Mutating a nanobody against a Streptomyces DUF4352 protein

The surface this nanobody covers is made mostly of two strands of the target, a DUF4352 domain-containing protein from Streptomyces. One strand opens the chain, and the other lies near its end, just after a loop. Exposed strands offer a binder both backbone groups for hydrogen bonding and side chains to pack against. All structures and binding outcomes here are computed model predictions, not measured results.

The target sequence, which may be one domain of the full protein: MSVTVVSAKYVTPAEVGTTNKPQGQYVELTLTMKDTGKSPARVMTYGNLKWEDSSTAAQDVTTLEGVGTGASLDTEYKPGQSVTGKLVLDVARKGGVLSYTYTEDPDAEAVFKVKLPSA

The starting nanobody (VHH): DVQLVESGGGLVQAGGSLRLSCAASGFTFSDYTMYWGRQAPGKGREWVSGISGDGLIEAYASSVKGRFTISRDNAKNTLYLQMNNLKPEDTALYYCVKGLPGVLIVNPDLDEFDYWGQGTQVTVSS

The two are predicted to dock like this:
Amino acid sequence: MSVTVVSAKYVTPAEVGTTNKPQGQYVELTLTMKDTGKSPARVMTYGNLKWEDSSTAAQDVTTLEGVGTGASLDTEYKPGQSVTGKLVLDVARKGGVLSYTYTEDPDAEAVFKVKLPSA
Amino acid sequence: DVQLVESGGGLVQAGGSLRLSCAASGFTFSDYTMYWGRQAPGKGREWVSGISGDGLIEAYASSVKGRFTISRDNAKNTLYLQMNNLKPEDTALYYCVKGLPGVLIVNPDLDEFDYWGQGTQVTVSS
């Protein structure tokens, strides 16, 4: 599985079409994910993302369902298939690191981390 | 000519720490994803960690998660691996690998890349 960060930016509720207020700070993350392996792979960001920084130990992150546009990253990828999609996340504050535990079927568990823009 | 030169290996007791360096030359370092791999005696090559060209994405094998930290200094054309809480099973020849521009592959087949360093030996005594 390959990962490319297309963009990461902090957004207001209005910019992403919701009236919900964040508990901390909304960040919009645009990723391209591609199955570069020889077997089908499943991505499930829902429930598998954590956020941390120098003052806060890793915490589960709330993903806003039905917010934003574009294709969902959470699907099964056949070899060579890719998705570019958006996530809107409620993180405690600007900065820090978002982590995802990768559980692709044929391989050992792996973790990737994305550094978010600083404050 | 692409060159990758690893350093910082050595003998350390279990629970100890080492910091590996990989000096890169012959290409625009900041454009490329970089990887650390390792090879234990009599074993195949194993992916350890990867980092995107801009340093915004890091990936780790589960065997080193929470103990190893990859980093890069693009001004110095240098890749790093901070290894903490070392275990005897971390004993291996550690080498850096030049990846592809703009793409980080999680759990790659490192044998498919064209350029590797010669490696630096890490030996962890029990």

Residues are numbered sequentially along each chain, not by an antibody scheme. In the starting model, CDR2 and the adjoining framework run along the later strand: binder L56, E58, Y60 and S62 form backbone hydrogen bonds with target K115, K113, V111 and E109, respectively. Binder I57 rests on target V3, T4 and V5, and binder A59 on target F112. CDR3 follows the opening strand, from target M1 to T4. This design is the current lead at the outset, and each variant is built on the current lead and compared with it.

The first variant is V106I, in CDR3, where the valine makes a backbone hydrogen bond with target M1. The mutation is favored by the calculation and enters the current lead. Isoleucine keeps that bond and also packs against target V3 and F112. Its extra carbon probably lets it reach a hydrophobic patch shared by the two strands while preserving the beta-branched shape that suits an extended backbone.

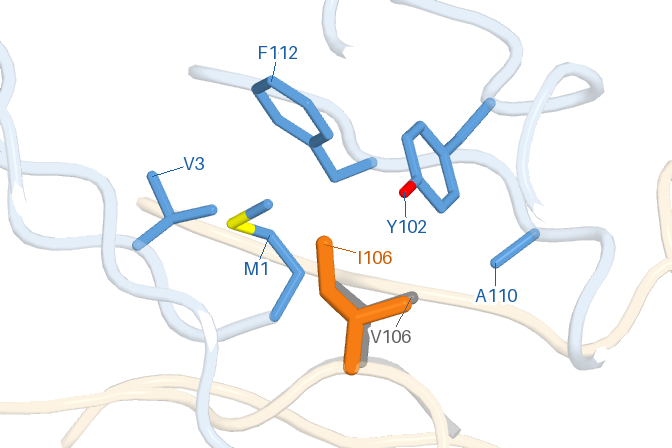
V106I near target M1, V3, A110 and F112, with the old side chain in gray, the new one in orange and target residues in blue. In every panel, a dashed line is a polar contact in that particular model; the discussion ignores those that don't recur across predictions.

Next is L104P, at a CDR3 leucine whose backbone pairs with that of target V3. It is computed to be strongly unfavorable, and leucine stays. The model cannot place this binder reliably, so there are no new contacts to read. Proline lacks an amide hydrogen and restricts the backbone, either of which could disrupt strand pairing.

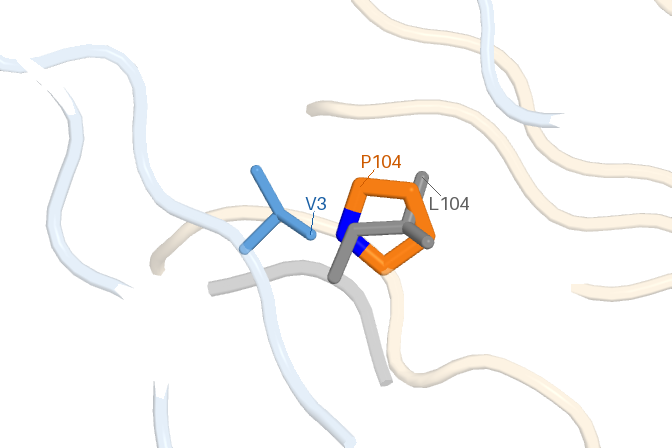
L104P laid onto the earlier design's pose, beside target V3.

L104G removes the side chain of the same leucine, the backbone partner of target V3. The calculation strongly disfavors it, and the current lead is unchanged. Again no dependable binding arrangement emerges. Glycine can still form backbone hydrogen bonds, so the leucine seems to supply something more, perhaps local packing or a restraint on the loop's flexibility.

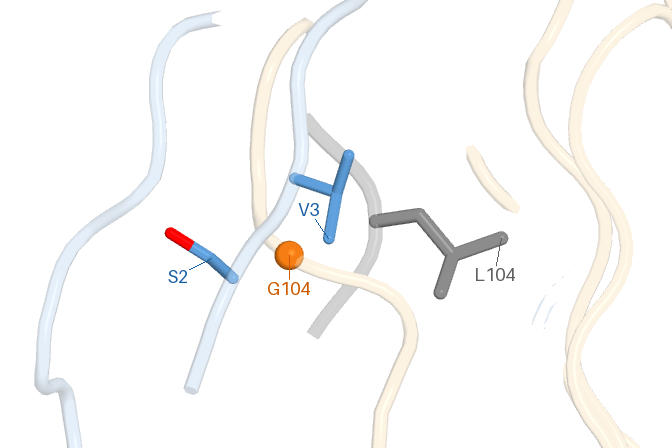
L104G laid onto the earlier design's pose, with target S2 and V3.

In CDR2, L56I changes a residue that is hydrogen bonded, backbone to backbone, with target K115. This mutation is predicted to be helpful and is carried forward. Isoleucine makes the same bond, so the contacts do not explain the gain. Its greater preference for strand conformations is one possibility.

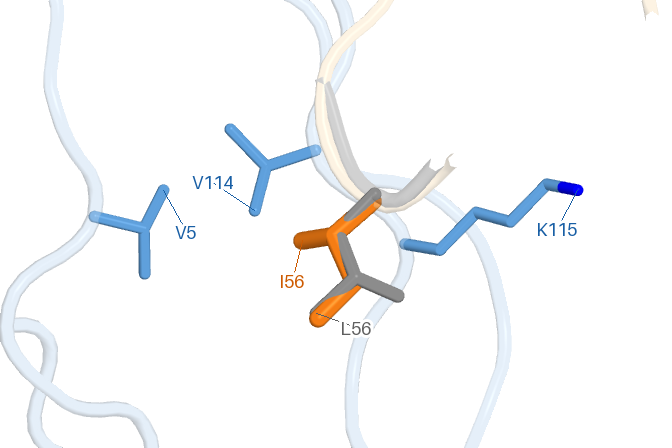
L56I with target V5, V114 and K115.

I56W puts a large aromatic ring on that position, where isoleucine pairs with the backbone of target K115. The result is computed to be unfavorable, so I56 remains. Tryptophan keeps the bond and lies against K115. Elsewhere, binder I57 gains contact with target F112, while binder L104 stops packing against target V3. The bulk may shift how the binder sits, and the added contacts bring no net predicted benefit.

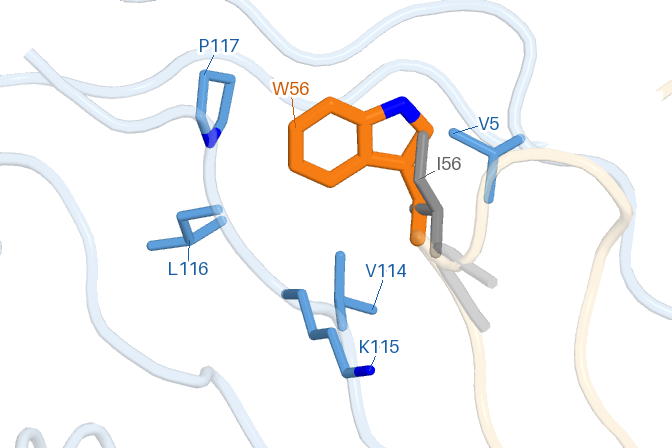
I56W with target V5 and V114 through P117.

G55K gives a long, charged side chain to a CDR2 glycine that only grazes target K115. The calculation favors it, and it joins the current lead. The lysine has no persistent contact with the target, and binder L104 loses its packing against target V3, so the contacts leave this gain unexplained. The same loss accompanies I56W, which suggests that it is not enough to account for that variant's decline.

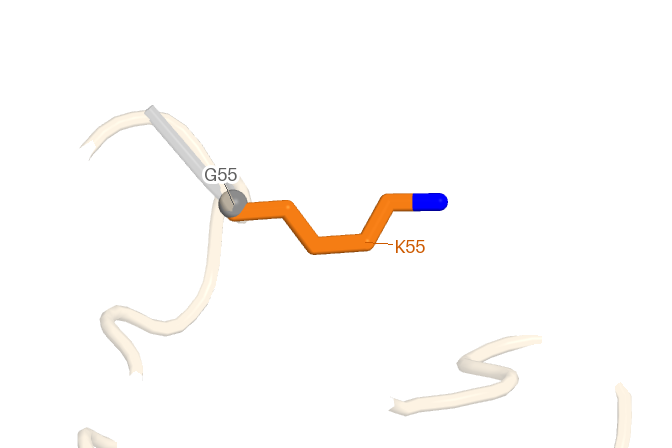
G55K, with no target residue close enough to be drawn.

L104T replaces the CDR3 leucine paired with target V3 by a smaller, polar, beta-branched residue. It is predicted to be very harmful and is not kept. The calculation gives no trustworthy placement for the binder. Threonine generally suits strands, so strand preference alone appears insufficient to hold this version of the loop in place.

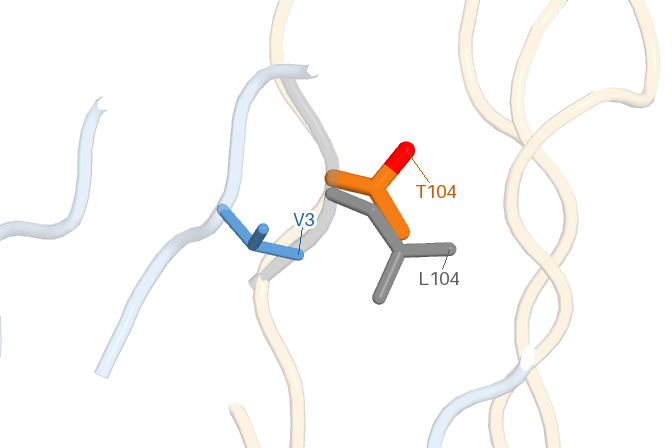
L104T laid onto the earlier design's pose, next to target V3.

A59P/V103Y alters two loops. In CDR2, A59 sits against target F112, and in CDR3, V103 lightly brushes target S2, V3 and T4. The pair is strongly disfavored by the calculation, and both mutations are dropped. The modelled complex is too uncertain to interpret. Proline could distort the segment between the backbone-bonded binder residues E58 and Y60, but its effect cannot be separated from that of the tyrosine.

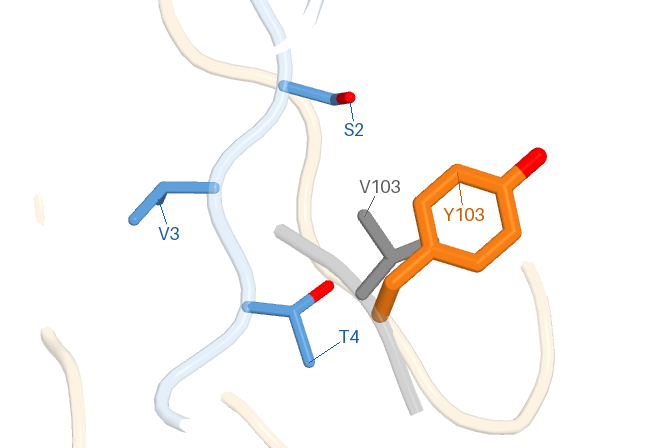
V103Y with target S2, V3 and T4.

V103K changes only the valine, with its marginal contact to target S2, V3 and T4. The mutation is predicted to be harmless but brings no gain, and the current lead keeps valine. Lysine skims the same residues, suggesting that this side chain has little direct role at the interface.

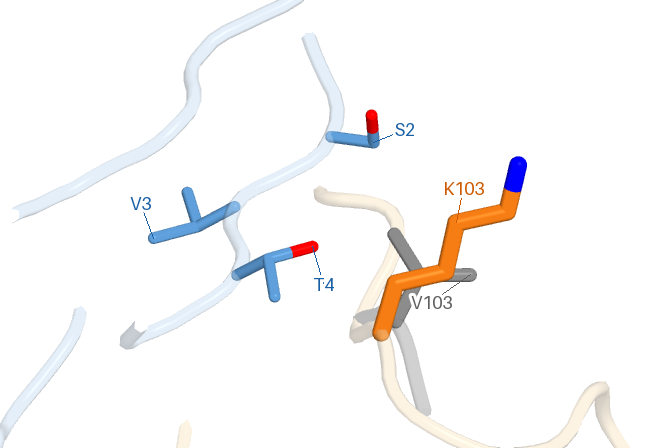
V103K beside target S2, V3 and T4.

I57L/N107H combines a change at CDR2 I57, which rests on target V3, T4 and V5, with one at CDR3 N107, which scarcely reaches target A108. The variant is computed to be favorable and becomes the current lead. L57 keeps target V3 and V5 and trades T4 for V114, bridging hydrophobic residues on both strands. H107 lies against target A108 and hydrogen bonds to the backbone of target A108 and E109. Better nonpolar packing and a new hold on the target's loop are both plausible reasons, and neither mutation can be credited alone.

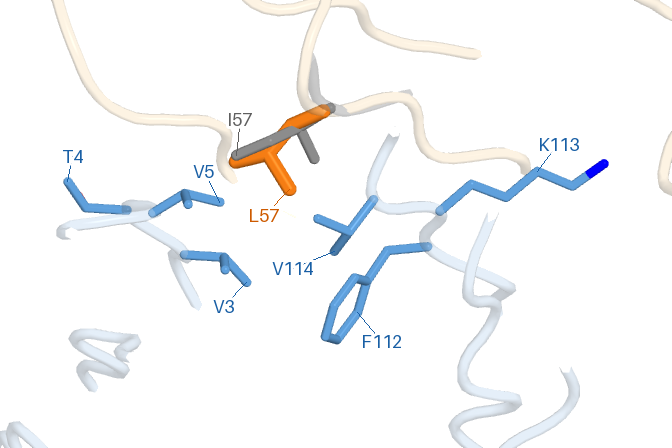
I57L among target V3, T4, V5, F112, K113 and V114.

L104T is now made on this new lead, where the leucine still pairs with the backbone of target V3. The calculation strongly disfavors it, and L104 is retained. The threonine loses the V3 bond and has only glancing contact with target F112 and K113. Binder H107 gains packing on target E109, but binder L57 leaves target V114, binder A59 leaves target F112, and binder S62 loses its backbone bond with target E109. A disturbance in CDR3 thus seems to spread across the interface.

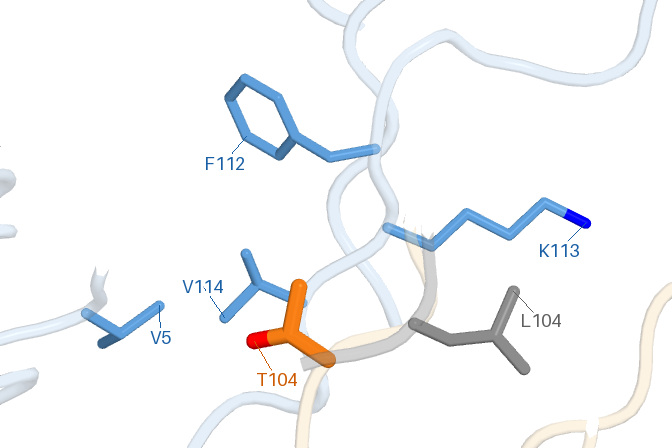
L104T with the old binder laid onto the new pose, showing target V5, F112, K113 and V114.

In I56M/G102K, the CDR2 isoleucine being replaced touches target V5 and pairs with target K115, while the CDR3 glycine uses its backbone to hydrogen bond to target T4. Together the mutations are predicted to be harmless, with no advantage, and neither is adopted. Methionine preserves both contacts of the isoleucine. Binder K102 loses the hydrogen bond and only brushes target V3 and T4, while binder L57 picks up packing against T4. These changes may each be minor, or they may offset one another.

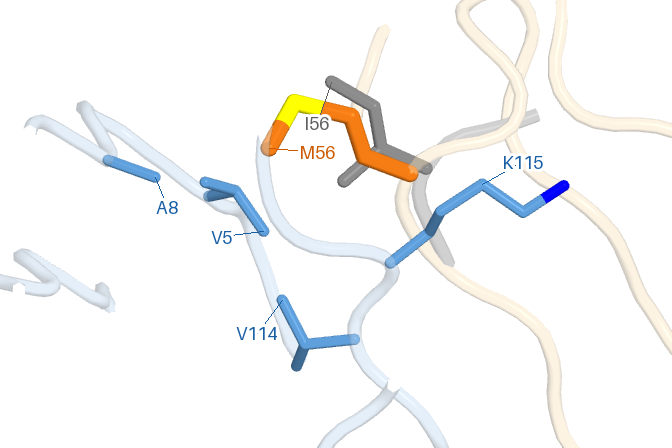
I56M with target V5, A8, V114 and K115.

A59L/L104F enlarges both the CDR2 alanine lying on target F112 and the CDR3 leucine paired with target V3. This combination is computed to be unfavorable and is set aside. L59 no longer packs against F112 and only grazes target A110 and V111, whereas F104 keeps the V3 bond and reaches F112 itself. Binder I106 gains packing on target M1 and V3, and binder H107 on target Y102. However, binder I56 and L57 lose target V5 and V3, respectively, and binder G102 loses its bond to target T4. Crowding around F112 may push CDR2 away, though either mutation could be responsible.

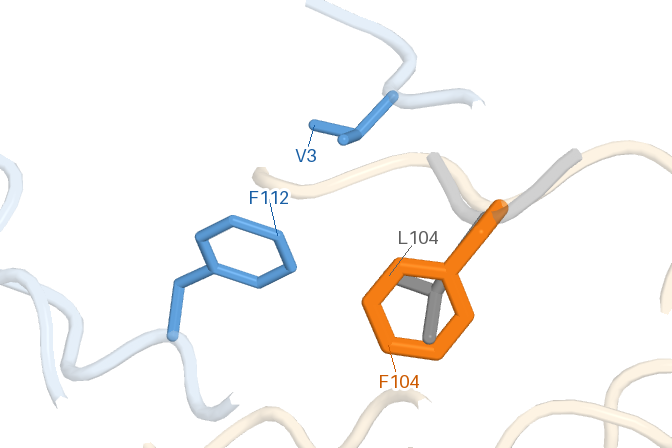
L104F with target V3 and F112.

V103K returns, now on the lead containing L57 and H107, where the valine remains at the fringe of target S2, V3 and T4. It is computed to be neutral, and the current lead stands. Lysine makes the same faint contacts, so its charge apparently finds no partner on this uncharged stretch.

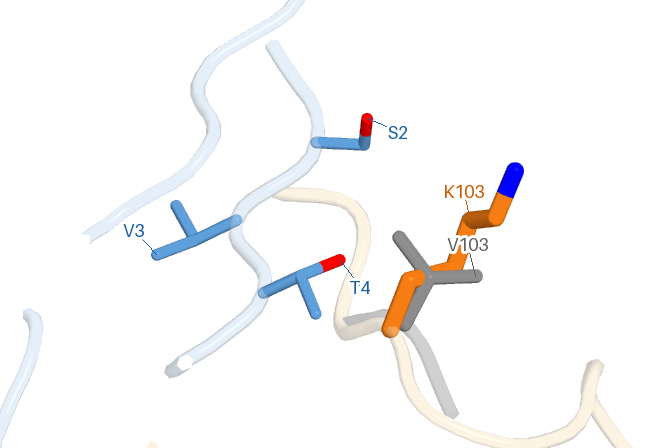
V103K alongside target S2, V3 and T4.

V103A instead shortens that valine, in loose contact with target S2, V3 and T4. The calculation neither favors nor disfavors it, and it is not carried forward. Alanine keeps the light contacts, while binder G102 loses its hydrogen bond to target T4. As with I56M/G102K, that bond appears dispensable.

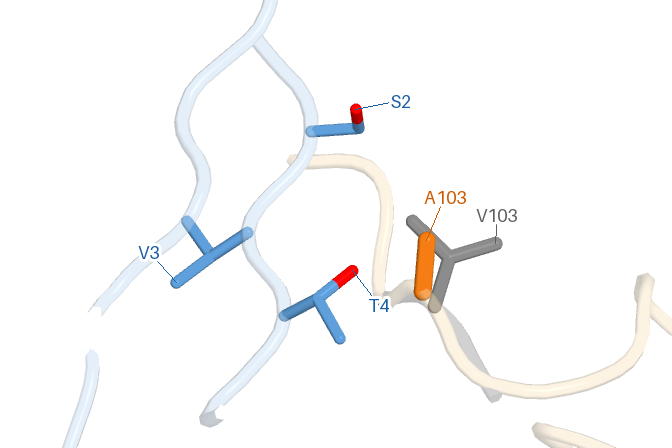
V103A with target S2, V3 and T4.

V103K/L104T changes the two CDR3 neighbors together, the valine that skims target S2, V3 and T4 and the leucine that pairs with V3. The variant is favored by the calculation and becomes the current lead. K103 only brushes target V3, T4 and V5, and T104 hydrogen bonds to target T4. Binder I105 now makes the backbone bond with target V3, while binder H107 pairs with target M1 and packs against target A110. Binder W47 gives up target A110, binder L57 gives up target V114, and the bond from binder G102 to target T4 disappears.

The backbone partners of target V3 and M1, originally binder positions 104 and 106, are now 105 and 107, which suggests that CDR3 has slid along the strand by one residue. On this same lead, V103K alone is computed to be neutral and L104T alone very harmful, so the benefit belongs to the combination. The two polar residues may together favor a shifted alignment in which threonine has a hydrogen bonding partner and the hydrophobic I105 takes the leucine's former place.

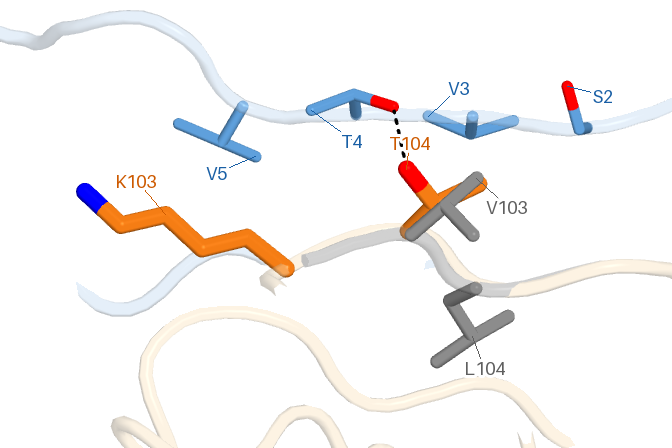
V103K/L104T with target S2, V3, T4 and V5.

This design is the best overall and carries G55K/L56I/I57L/V103K/L104T/V106I/N107H. The calculation strongly favors it over the start, and its interface is predicted with confidence.

The final sequence: DVQLVESGGGLVQAGGSLRLSCAASGFTFSDYTMYWGRQAPGKGREWVSGISGDKILEAYASSVKGRFTISRDNAKNTLYLQMNNLKPEDTALYYCVKGLPGKTIIHPDLDEFDYWGQGTQVTVSS

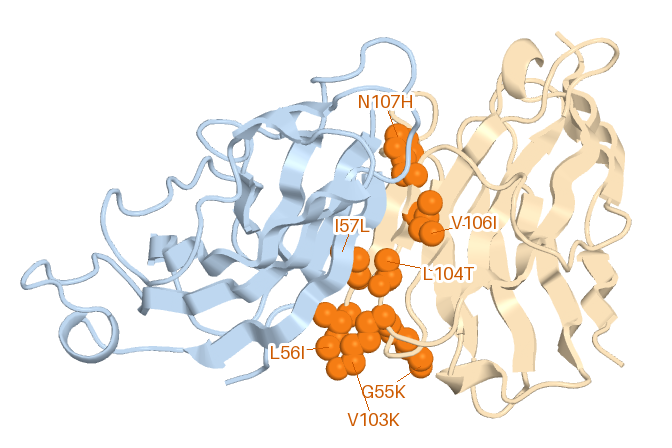
The whole final complex, with the target in pale blue, the binder in pale orange and side chains that differ from the start as orange spheres.

Against this target, the predictions favor a binder that pairs its backbone with both strands. Binder positions 56, 58, 60 and 62 follow target K115, K113, V111 and E109, supported by binder Y60 and K65 packing against target K113 and V111. Small to medium aliphatic side chains suit the hydrophobic patch: isoleucine at 56 against target V5, leucine at 57 against target V3, V5 and F112, and alanine at 59 against F112. Lysine is preferred to glycine at binder position 55, for no reason evident in the contacts.

In CDR3, the predictions favor keeping backbone bonds to target V3 and M1. In the original alignment, leucine at 104 and isoleucine at 106 serve best among the residues tried. In the preferred, shifted alignment, I105 and H107 make those bonds, K103 and T104 come as a pair, and binder H107 and P108 cover target A108. The predictions argue against tryptophan at 56, against enlarging 59 and 104 together, and against A59P/V103Y. They also disfavor proline, glycine or threonine as a lone change at 104, although threonine shows that a mutation predicted to be harmful alone can be favored once its neighbor changes too.